Biochemist: The target is a bacterial DUF3299 domain-containing protein: MRWFATVAIGCVLMGTTGLGQAYSQVDFNKLSNYDYELPDPLDPTAKLVPNQIPVAIKSLNGKMVAIEGFMLPLDLTPQGVSVFMLNANLDMCYFGAPVRMNEWILVTMKGGKRAAFTHLATTVKGRLSVGEEIRNGRVASVYRLEADSAETEGRR

The starting binder is: DELDKLVEKAFKKYIEKAKKAEKEHEESGGGGSEEELMRKIENFFEEAYQEVREEFLELIKDEDEEEEFINDKIMEKLKVALFFYKLRNQ

This is the structural model for those sequences.
Amino acid sequence: MRWFATVAIGCVLMGTTGLGQAYSQVDFNKLSNYDYELPDPLDPTAKLVPNQIPVAIKSLNGKMVAIEGFMLPLDLTPQGVSVFMLNANLDMCYFGAPVRMNEWILVTMKGGKRAAFTHLATTVKGRLSVGEEIRNGRVASVYRLEADSAETEGRR
Amino acid sequence: DELDKLVEKAFKKYIEKAKKAEKEHEESGGGGSEEELMRKIENFFEEAYQEVREEFLELIKDEDEEEEFINDKIMEKLKVALFFYKLRNQ
């Protein structure tokens, strides 16, 4: 980040204003730095291992956070995106490591907003939900974020 | 909706071609370099993108749609398909 000094000045300014929503910075690697496994899809009797999410990470449930990552849009339109996955990186190749459930966040923009789509790093701010969401007997996501904003880093 | 059908078709073909290339590489005793295999499979992904693009642009040729946005939409849908493929095969 070439704006490290600017970020420091911004933090001071945030501390003196009473008008903004406060968001705790969360390093994406904190959310993914543990093993998470799904049941073997080939074994119909396999069950999800309970309590795989560390307590320190579960404590983030319901918190207002700011997280940086890269967008993978699920509903791209000319007006932008309202639902997307946020990833620490988008190393999308056939030979890459398998994707784990704790390595992405399902982001939904609050209030029908649409964020601009970009290939650049994006900071998403909003309320984080931590815990397995089950759909059709399968884990659909372990992290969800209802976003107030999604803004691109580096305006040059 | 028509774009989703085209993407699904092209992505399935991409995966089938990638798996076939892997099998052929293994059957040759790994005689070819892994870098050449990776490039071949990356080319299959590009082919899938171009196939969808050509078919979809023809399908909407009478519509006033911005081509740059359409290209982005196709690429991102293929990336989403690959993402979920890798998620399911963990």

Structural biologist: All structures and effects here are computed, not measured, with each outcome resting on how a predicted interface is rated.

Biochemist: The first round makes the binder substitution p.Glu22Gln. Keep or toss?

Structural biologist: Keep; predicted binding improves, making this the current lead. Glu22, in helix 1, hydrogen-bonds to the target's Tyr94 and packs against its Phe95, whereas Gln22 only grazes Phe95. However, the binder's Tyr14, Ile15 and Ala18 now meet Phe95, the latter two leaving Tyr94. That rearrangement may outweigh the lost bond.

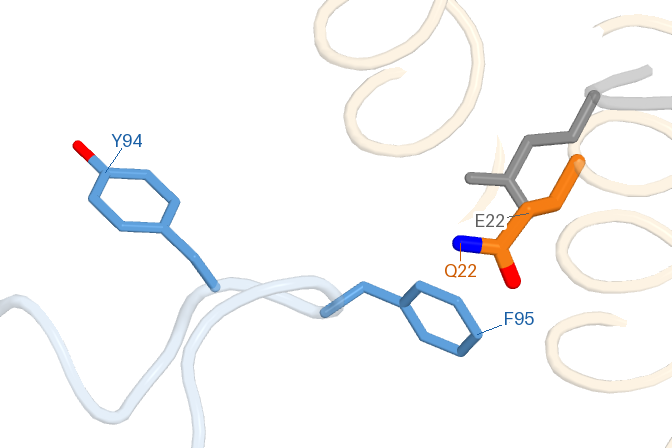
p.Glu22Gln beside target Tyr94 and Phe95, with the old side chain gray, the new one orange and target residues blue. Throughout, dashed lines are the polar contacts of just the one model drawn; the text goes by what most predictions agree on, which may be fewer bonds.

Biochemist: How would adding p.Met38Arg + p.Lys73Leu + p.Tyr85Trp + p.Arg88Glu change the interaction?

Structural biologist: It is predicted to strengthen it, so this becomes the current lead. In helix 2, Met38 has no stable contact, while Arg38 forms a salt bridge with target Asp91 and lies against Tyr94. In helix 3, Leu73 and Trp85 turn glancing contacts into hydrophobic packing on target Leu76 and Phe95, respectively. Glu88 removes a positive charge near target Arg138. Any of these could contribute.

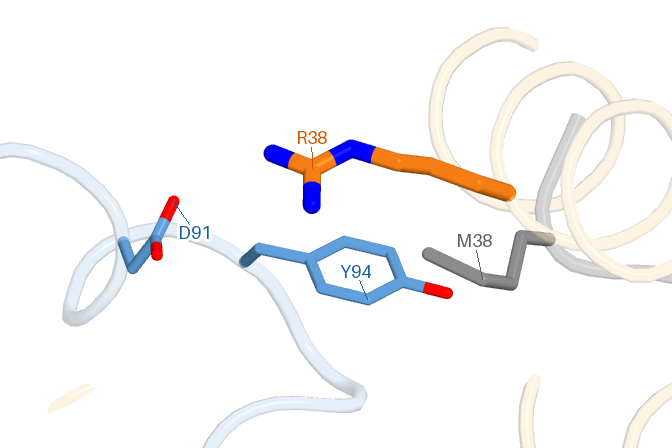
p.Met38Arg with target Asp91 and Tyr94.

Biochemist: Is p.Ala18Phe + p.Glu42Met + p.Lys79Leu + p.Phe83Ala worse at binding than the current lead?

Structural biologist: Yes, far worse in the prediction, so it is dropped. The binder's Phe83, in helix 3, nestles among target Leu72, Met85, Met92, Val99 and Trp104; alanine reaches only Leu72 and Leu74. The pose shifts, and binder Phe18, Met42 and Leu79 find new partners. Emptying that hydrophobic pocket is a plausible cause, though not isolated.

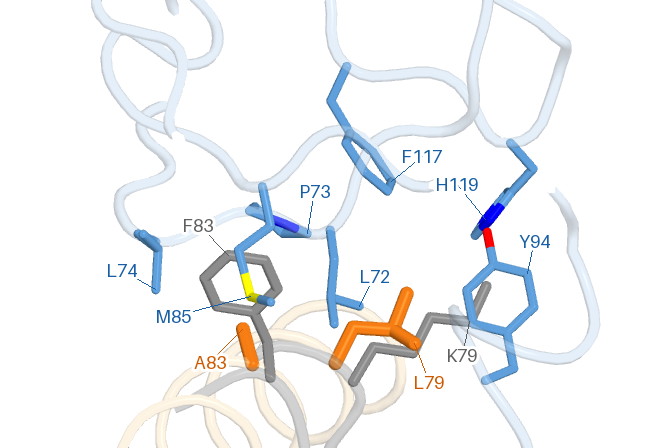
p.Phe83Ala and p.Lys79Leu near target Leu72, Met85 and Tyr94, with the old binder laid onto the new pose.

Biochemist: Is p.Ile74Val a gain or a loss?

Structural biologist: Seemingly neither; predicted binding is similar, and the current lead stays. Neither side chain at this helix 3 position steadily touches the target.

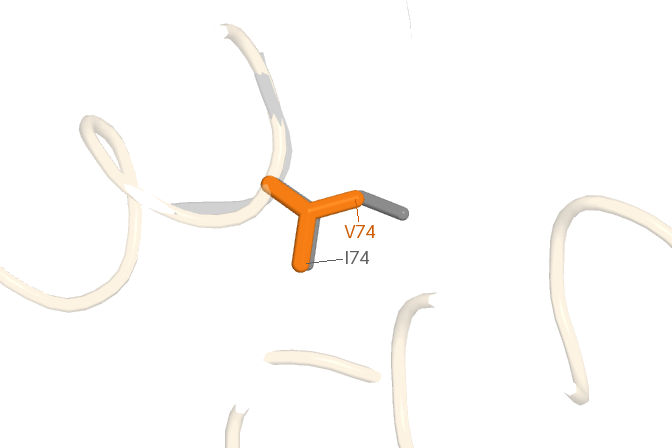
p.Ile74Val, with no target residue close enough to draw.

Biochemist: Does p.His25Gln + p.Gly31Lys + p.Gly32Ile + p.Glu76Asn weaken or strengthen the binder's grip?

Structural biologist: Neither; the modelled grip is essentially unchanged, so we leave these out. Binder positions 25, 31 and 32 make no lasting contact before or after. Asn76, in helix 3, gives up the glutamate's packing on target Phe117 but gains Leu76 and a hydrogen bond to the Pro73 backbone, perhaps an even trade.

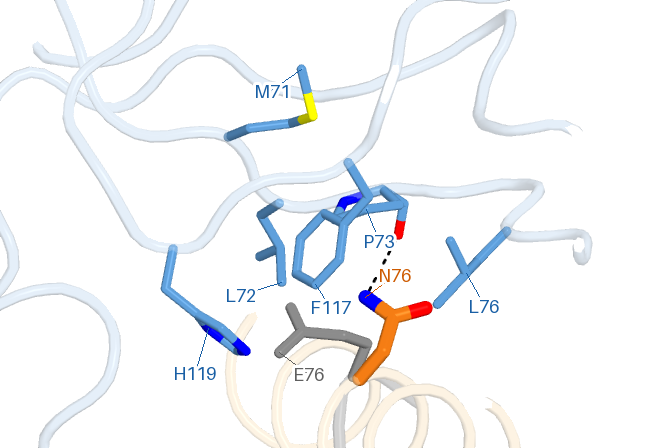
p.Glu76Asn near target Pro73, Leu76 and Phe117.

Biochemist: Is p.Arg38Ala + p.Asp72Tyr + p.Phe84Ala + p.Asn89Arg predicted to bind more strongly?

Structural biologist: No, it is predicted to bind more weakly and is discarded. Ala38 loses target Asp91 and Tyr94, Ala84 loses Leu74 and Met85, and Tyr72 no longer rests on Phe117 as the aspartate does. Arg89 picks up target Pro98, apparently too little to offset those losses.

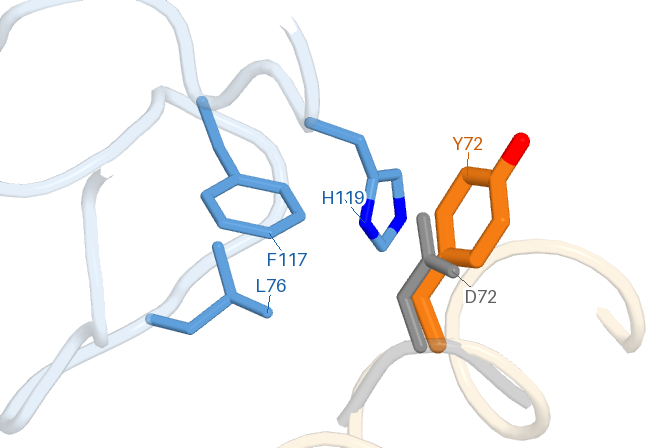
p.Asp72Tyr near target Leu76, Phe117 and His119.

Biochemist: p.Lys79Leu alone: keep or toss?

Structural biologist: Either; predicted binding is about the same, so Lys79 stays. The lysine lies against target Leu72 and Cys93, the leucine against Cys93 only. The binder's Arg38 also loses its salt bridge, suggesting that bridge is dispensable. And Leu79 by itself doesn't account for round three.

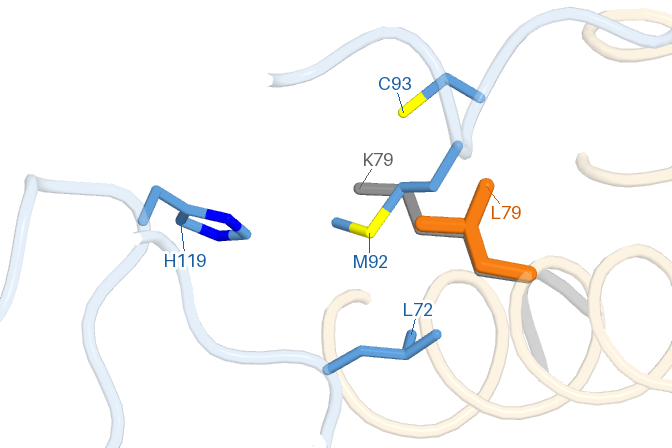
p.Lys79Leu near target Leu72, Met92 and Cys93.

Biochemist: How would p.Asp72Lys + p.Leu73Lys + p.Trp85Glu + p.Glu88Leu affect the interaction?

Structural biologist: It is expected to weaken it, so the current lead stands. Lys72 retains target Phe117 and adds Leu76, but Lys73 merely brushes Leu76, and Glu85 and Leu88 have no steady partner. Both Trp85's packing and helix 1's hold on target Phe95 disappear. Charged side chains probably cover these greasy surfaces poorly.

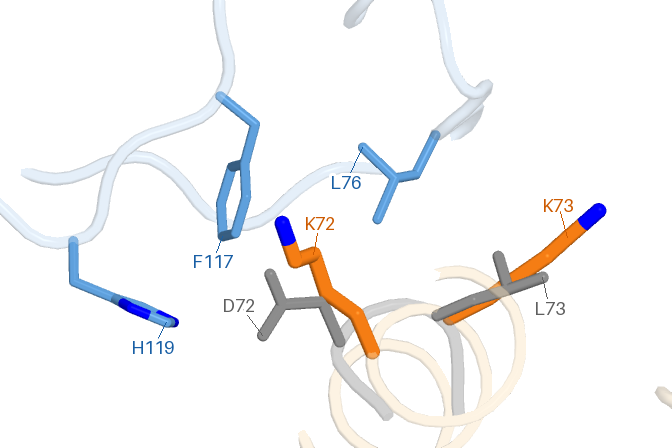
p.Asp72Lys and p.Leu73Lys near target Leu76, Phe117 and His119.

Biochemist: Is p.Ile15Val worse than the current lead?

Structural biologist: No, they're comparable in the prediction, and Ile15 remains. The shorter valine only skims target Phe95, but the binder's Tyr14 and Gln22 now pack against that ring and may compensate.

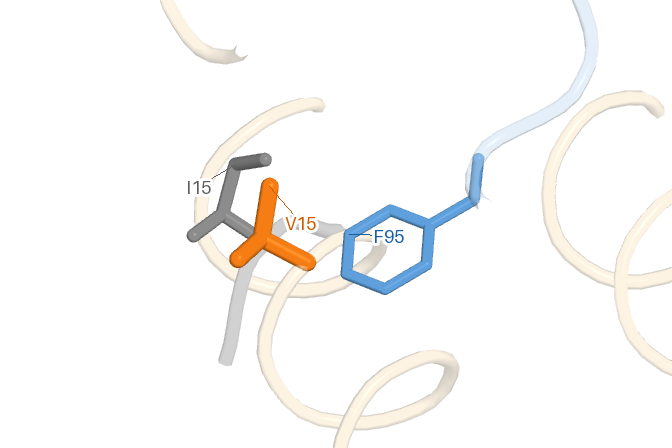
p.Ile15Val beside target Phe95.

Biochemist: Is p.Ala18Thr + p.Arg38Ala + p.Lys79Asn + p.Phe83Glu a gain or a loss?

Structural biologist: A large predicted loss, so it is rejected. The complex can't be modelled reliably, leaving the new contacts unknown. All four original residues touch the target, but I suspect Glu83 most, since burying a carboxylate in a hydrophobic pocket is costly.

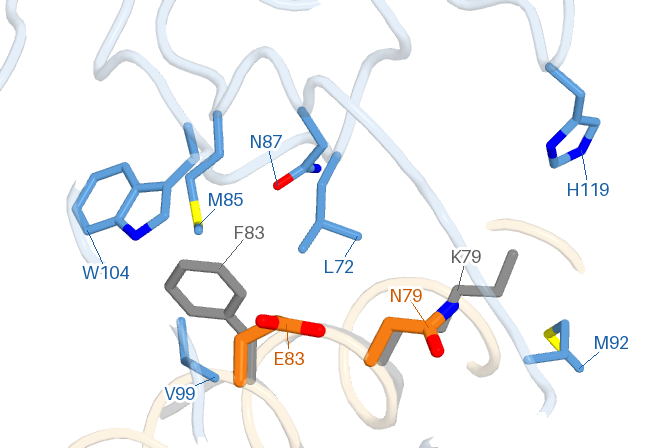
p.Phe83Glu and p.Lys79Asn near target Leu72, Met85, Met92, Val99 and Trp104.

Biochemist: Does p.Phe69Ile + p.Lys79Asn + p.Phe83His + p.Gln90Arg loosen or tighten the grip?

Structural biologist: It loosens the predicted grip greatly, and none is retained. His83, smaller and more polar than phenylalanine, holds only target Met85 and Trp104. Ile69 keeps target Pro78 but loses Leu76 and Thr77, Asn79 loses Leu72, and the terminal Arg90 lacks glutamine's hydrogen bond to the Val99 backbone. The blame may be shared.

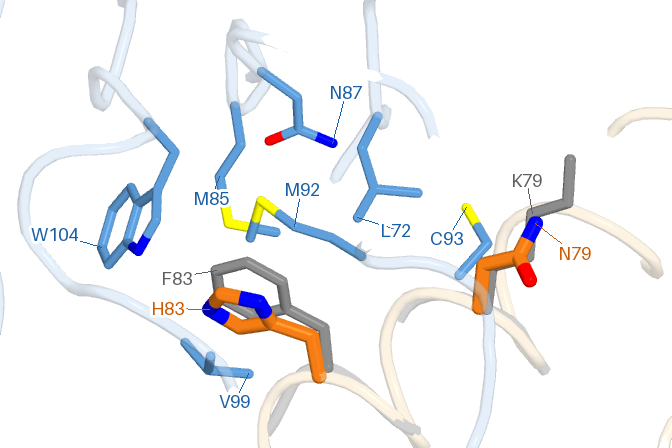
p.Phe83His and p.Lys79Asn near target Leu72, Met85, Cys93 and Trp104.

Biochemist: Should p.Arg38Gln + p.Leu73Ala + p.Leu82Ile + p.Phe83Glu bind more strongly?

Structural biologist: No, the prediction is much weaker binding, so it is set aside. No trustworthy pose emerges to show what replaces the old contacts, including binder Leu82's with target Cys93 and Phe95. As in round ten, Glu83 is suspect, though both variants also remove Arg38.

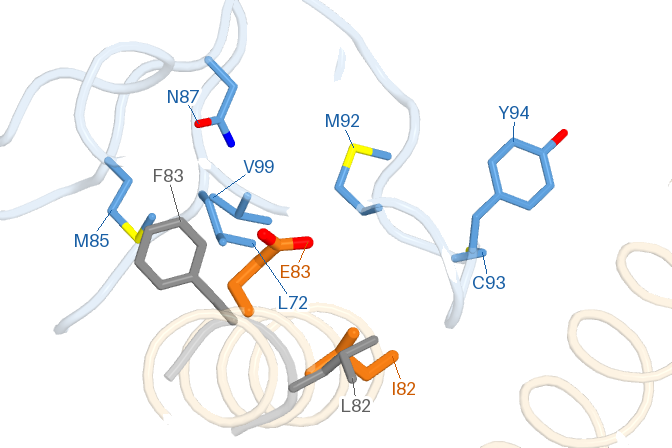
p.Phe83Glu and p.Leu82Ile near target Leu72, Met85, Met92 and Cys93.

Biochemist: p.Glu65Leu: keep or toss?

Structural biologist: Either; computed binding is unaffected, and we stay with Glu65. This binder loop position goes from no stable contact to a faint touch on target Pro78, probably too peripheral to matter.

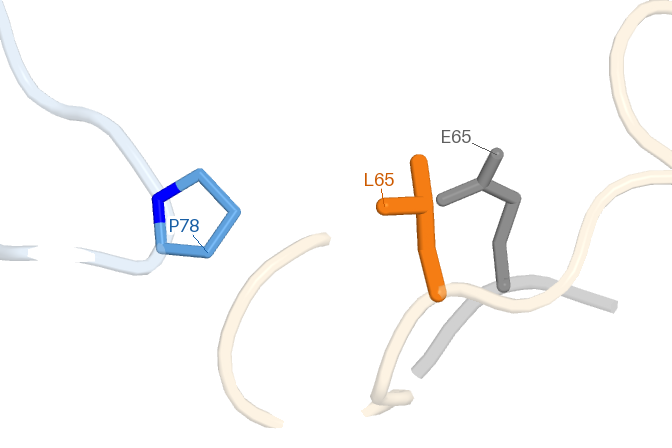
p.Glu65Leu near target Pro78.

Biochemist: What would p.Lys79Ile + p.Val80Asp + p.Leu82Arg + p.Phe83Leu do to the interaction?

Structural biologist: It is predicted to weaken it sharply, so we pass on it. Leu83 is hydrophobic but reaches only target Met85 and Val99. Asp80 loses valine's packing on target Leu72 and Leu74, and Ile79 hardly meets Leu72. Arg82 hydrogen-bonds to the target's Cys93 backbone but loses Phe95. An underfilled pocket and new charges nearby could both hurt.

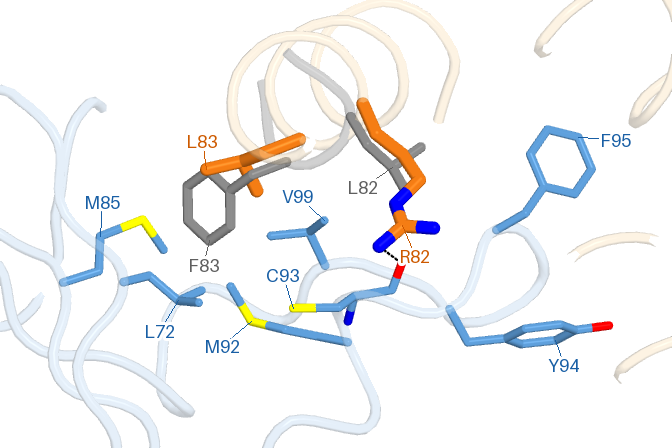
p.Phe83Leu and p.Leu82Arg near target Met85, Cys93, Phe95 and Val99.

Biochemist: Does p.Glu42Asp bind worse than the current lead?

Structural biologist: No, they're predicted to be comparable, so Glu42 stays. Both acids only graze target Tyr94 from helix 2.

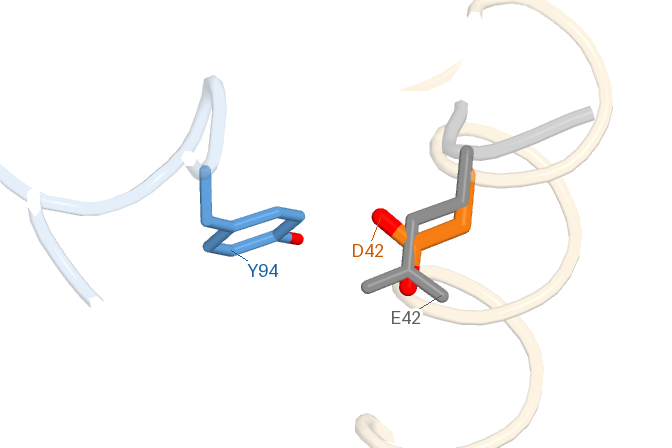
p.Glu42Asp near target Tyr94.

Biochemist: Is p.Phe84Tyr a gain or a loss?

Structural biologist: A wash in the prediction, and it isn't adopted. Phe84 packs against target Leu74 and Met85, whereas tyrosine just brushes Leu74. The contacts don't explain why this costs so little.

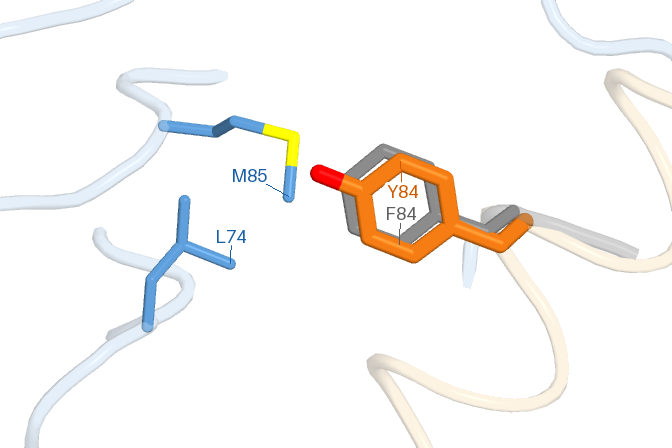
p.Phe84Tyr near target Leu74 and Met85.

Biochemist: Which design is best overall?

Structural biologist: The one from round two, carrying p.Glu22Gln + p.Met38Arg + p.Lys73Leu + p.Tyr85Trp + p.Arg88Glu. Its interface is confidently modelled, and it is predicted to bind better than the starting design.

Its sequence is: DELDKLVEKAFKKYIEKAKKAQKEHEESGGGGSEEELRRKIENFFEEAYQEVREEFLELIKDEDEEEEFINDLIMEKLKVALFFWKLENQ

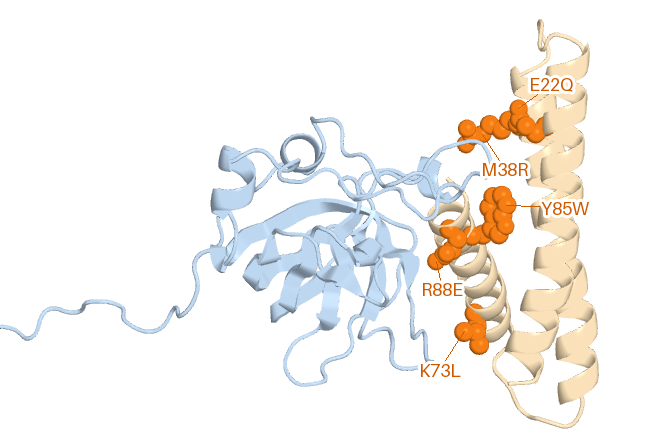
The final complex, with the target pale blue, the binder pale orange and side chains that differ from the start as orange spheres.

Biochemist: What does this target want from a binder?

Structural biologist: The predictions favor broad hydrophobic coverage, chiefly from helix 3, with Phe83 filling the pocket lined by target Leu72, Met85, Met92, Val99 and Trp104. Every variant replacing it fares far worse, though always with other substitutions present. Around it, the favored design sets nonpolar Phe69 and Leu73 against target Leu76, and Val80 and Phe84 against Leu74. Target Phe95 is covered by the binder's Leu82, Trp85, Ile41 and helix 1, where glutamine is preferred to glutamate at 22.

Polar contacts complete the modelled interface. Binder Lys86 and Gln90 hydrogen-bond to the target's backbone, and Arg38 pairs with target Asp91, although that bridge seems optional. Conservative changes at binder positions 15, 42, 74 and 84 make little predicted difference. The things to avoid appear to be smaller or more polar residues at 83, charges at 73, 80, 82 and 85, and stripping several packing side chains at once.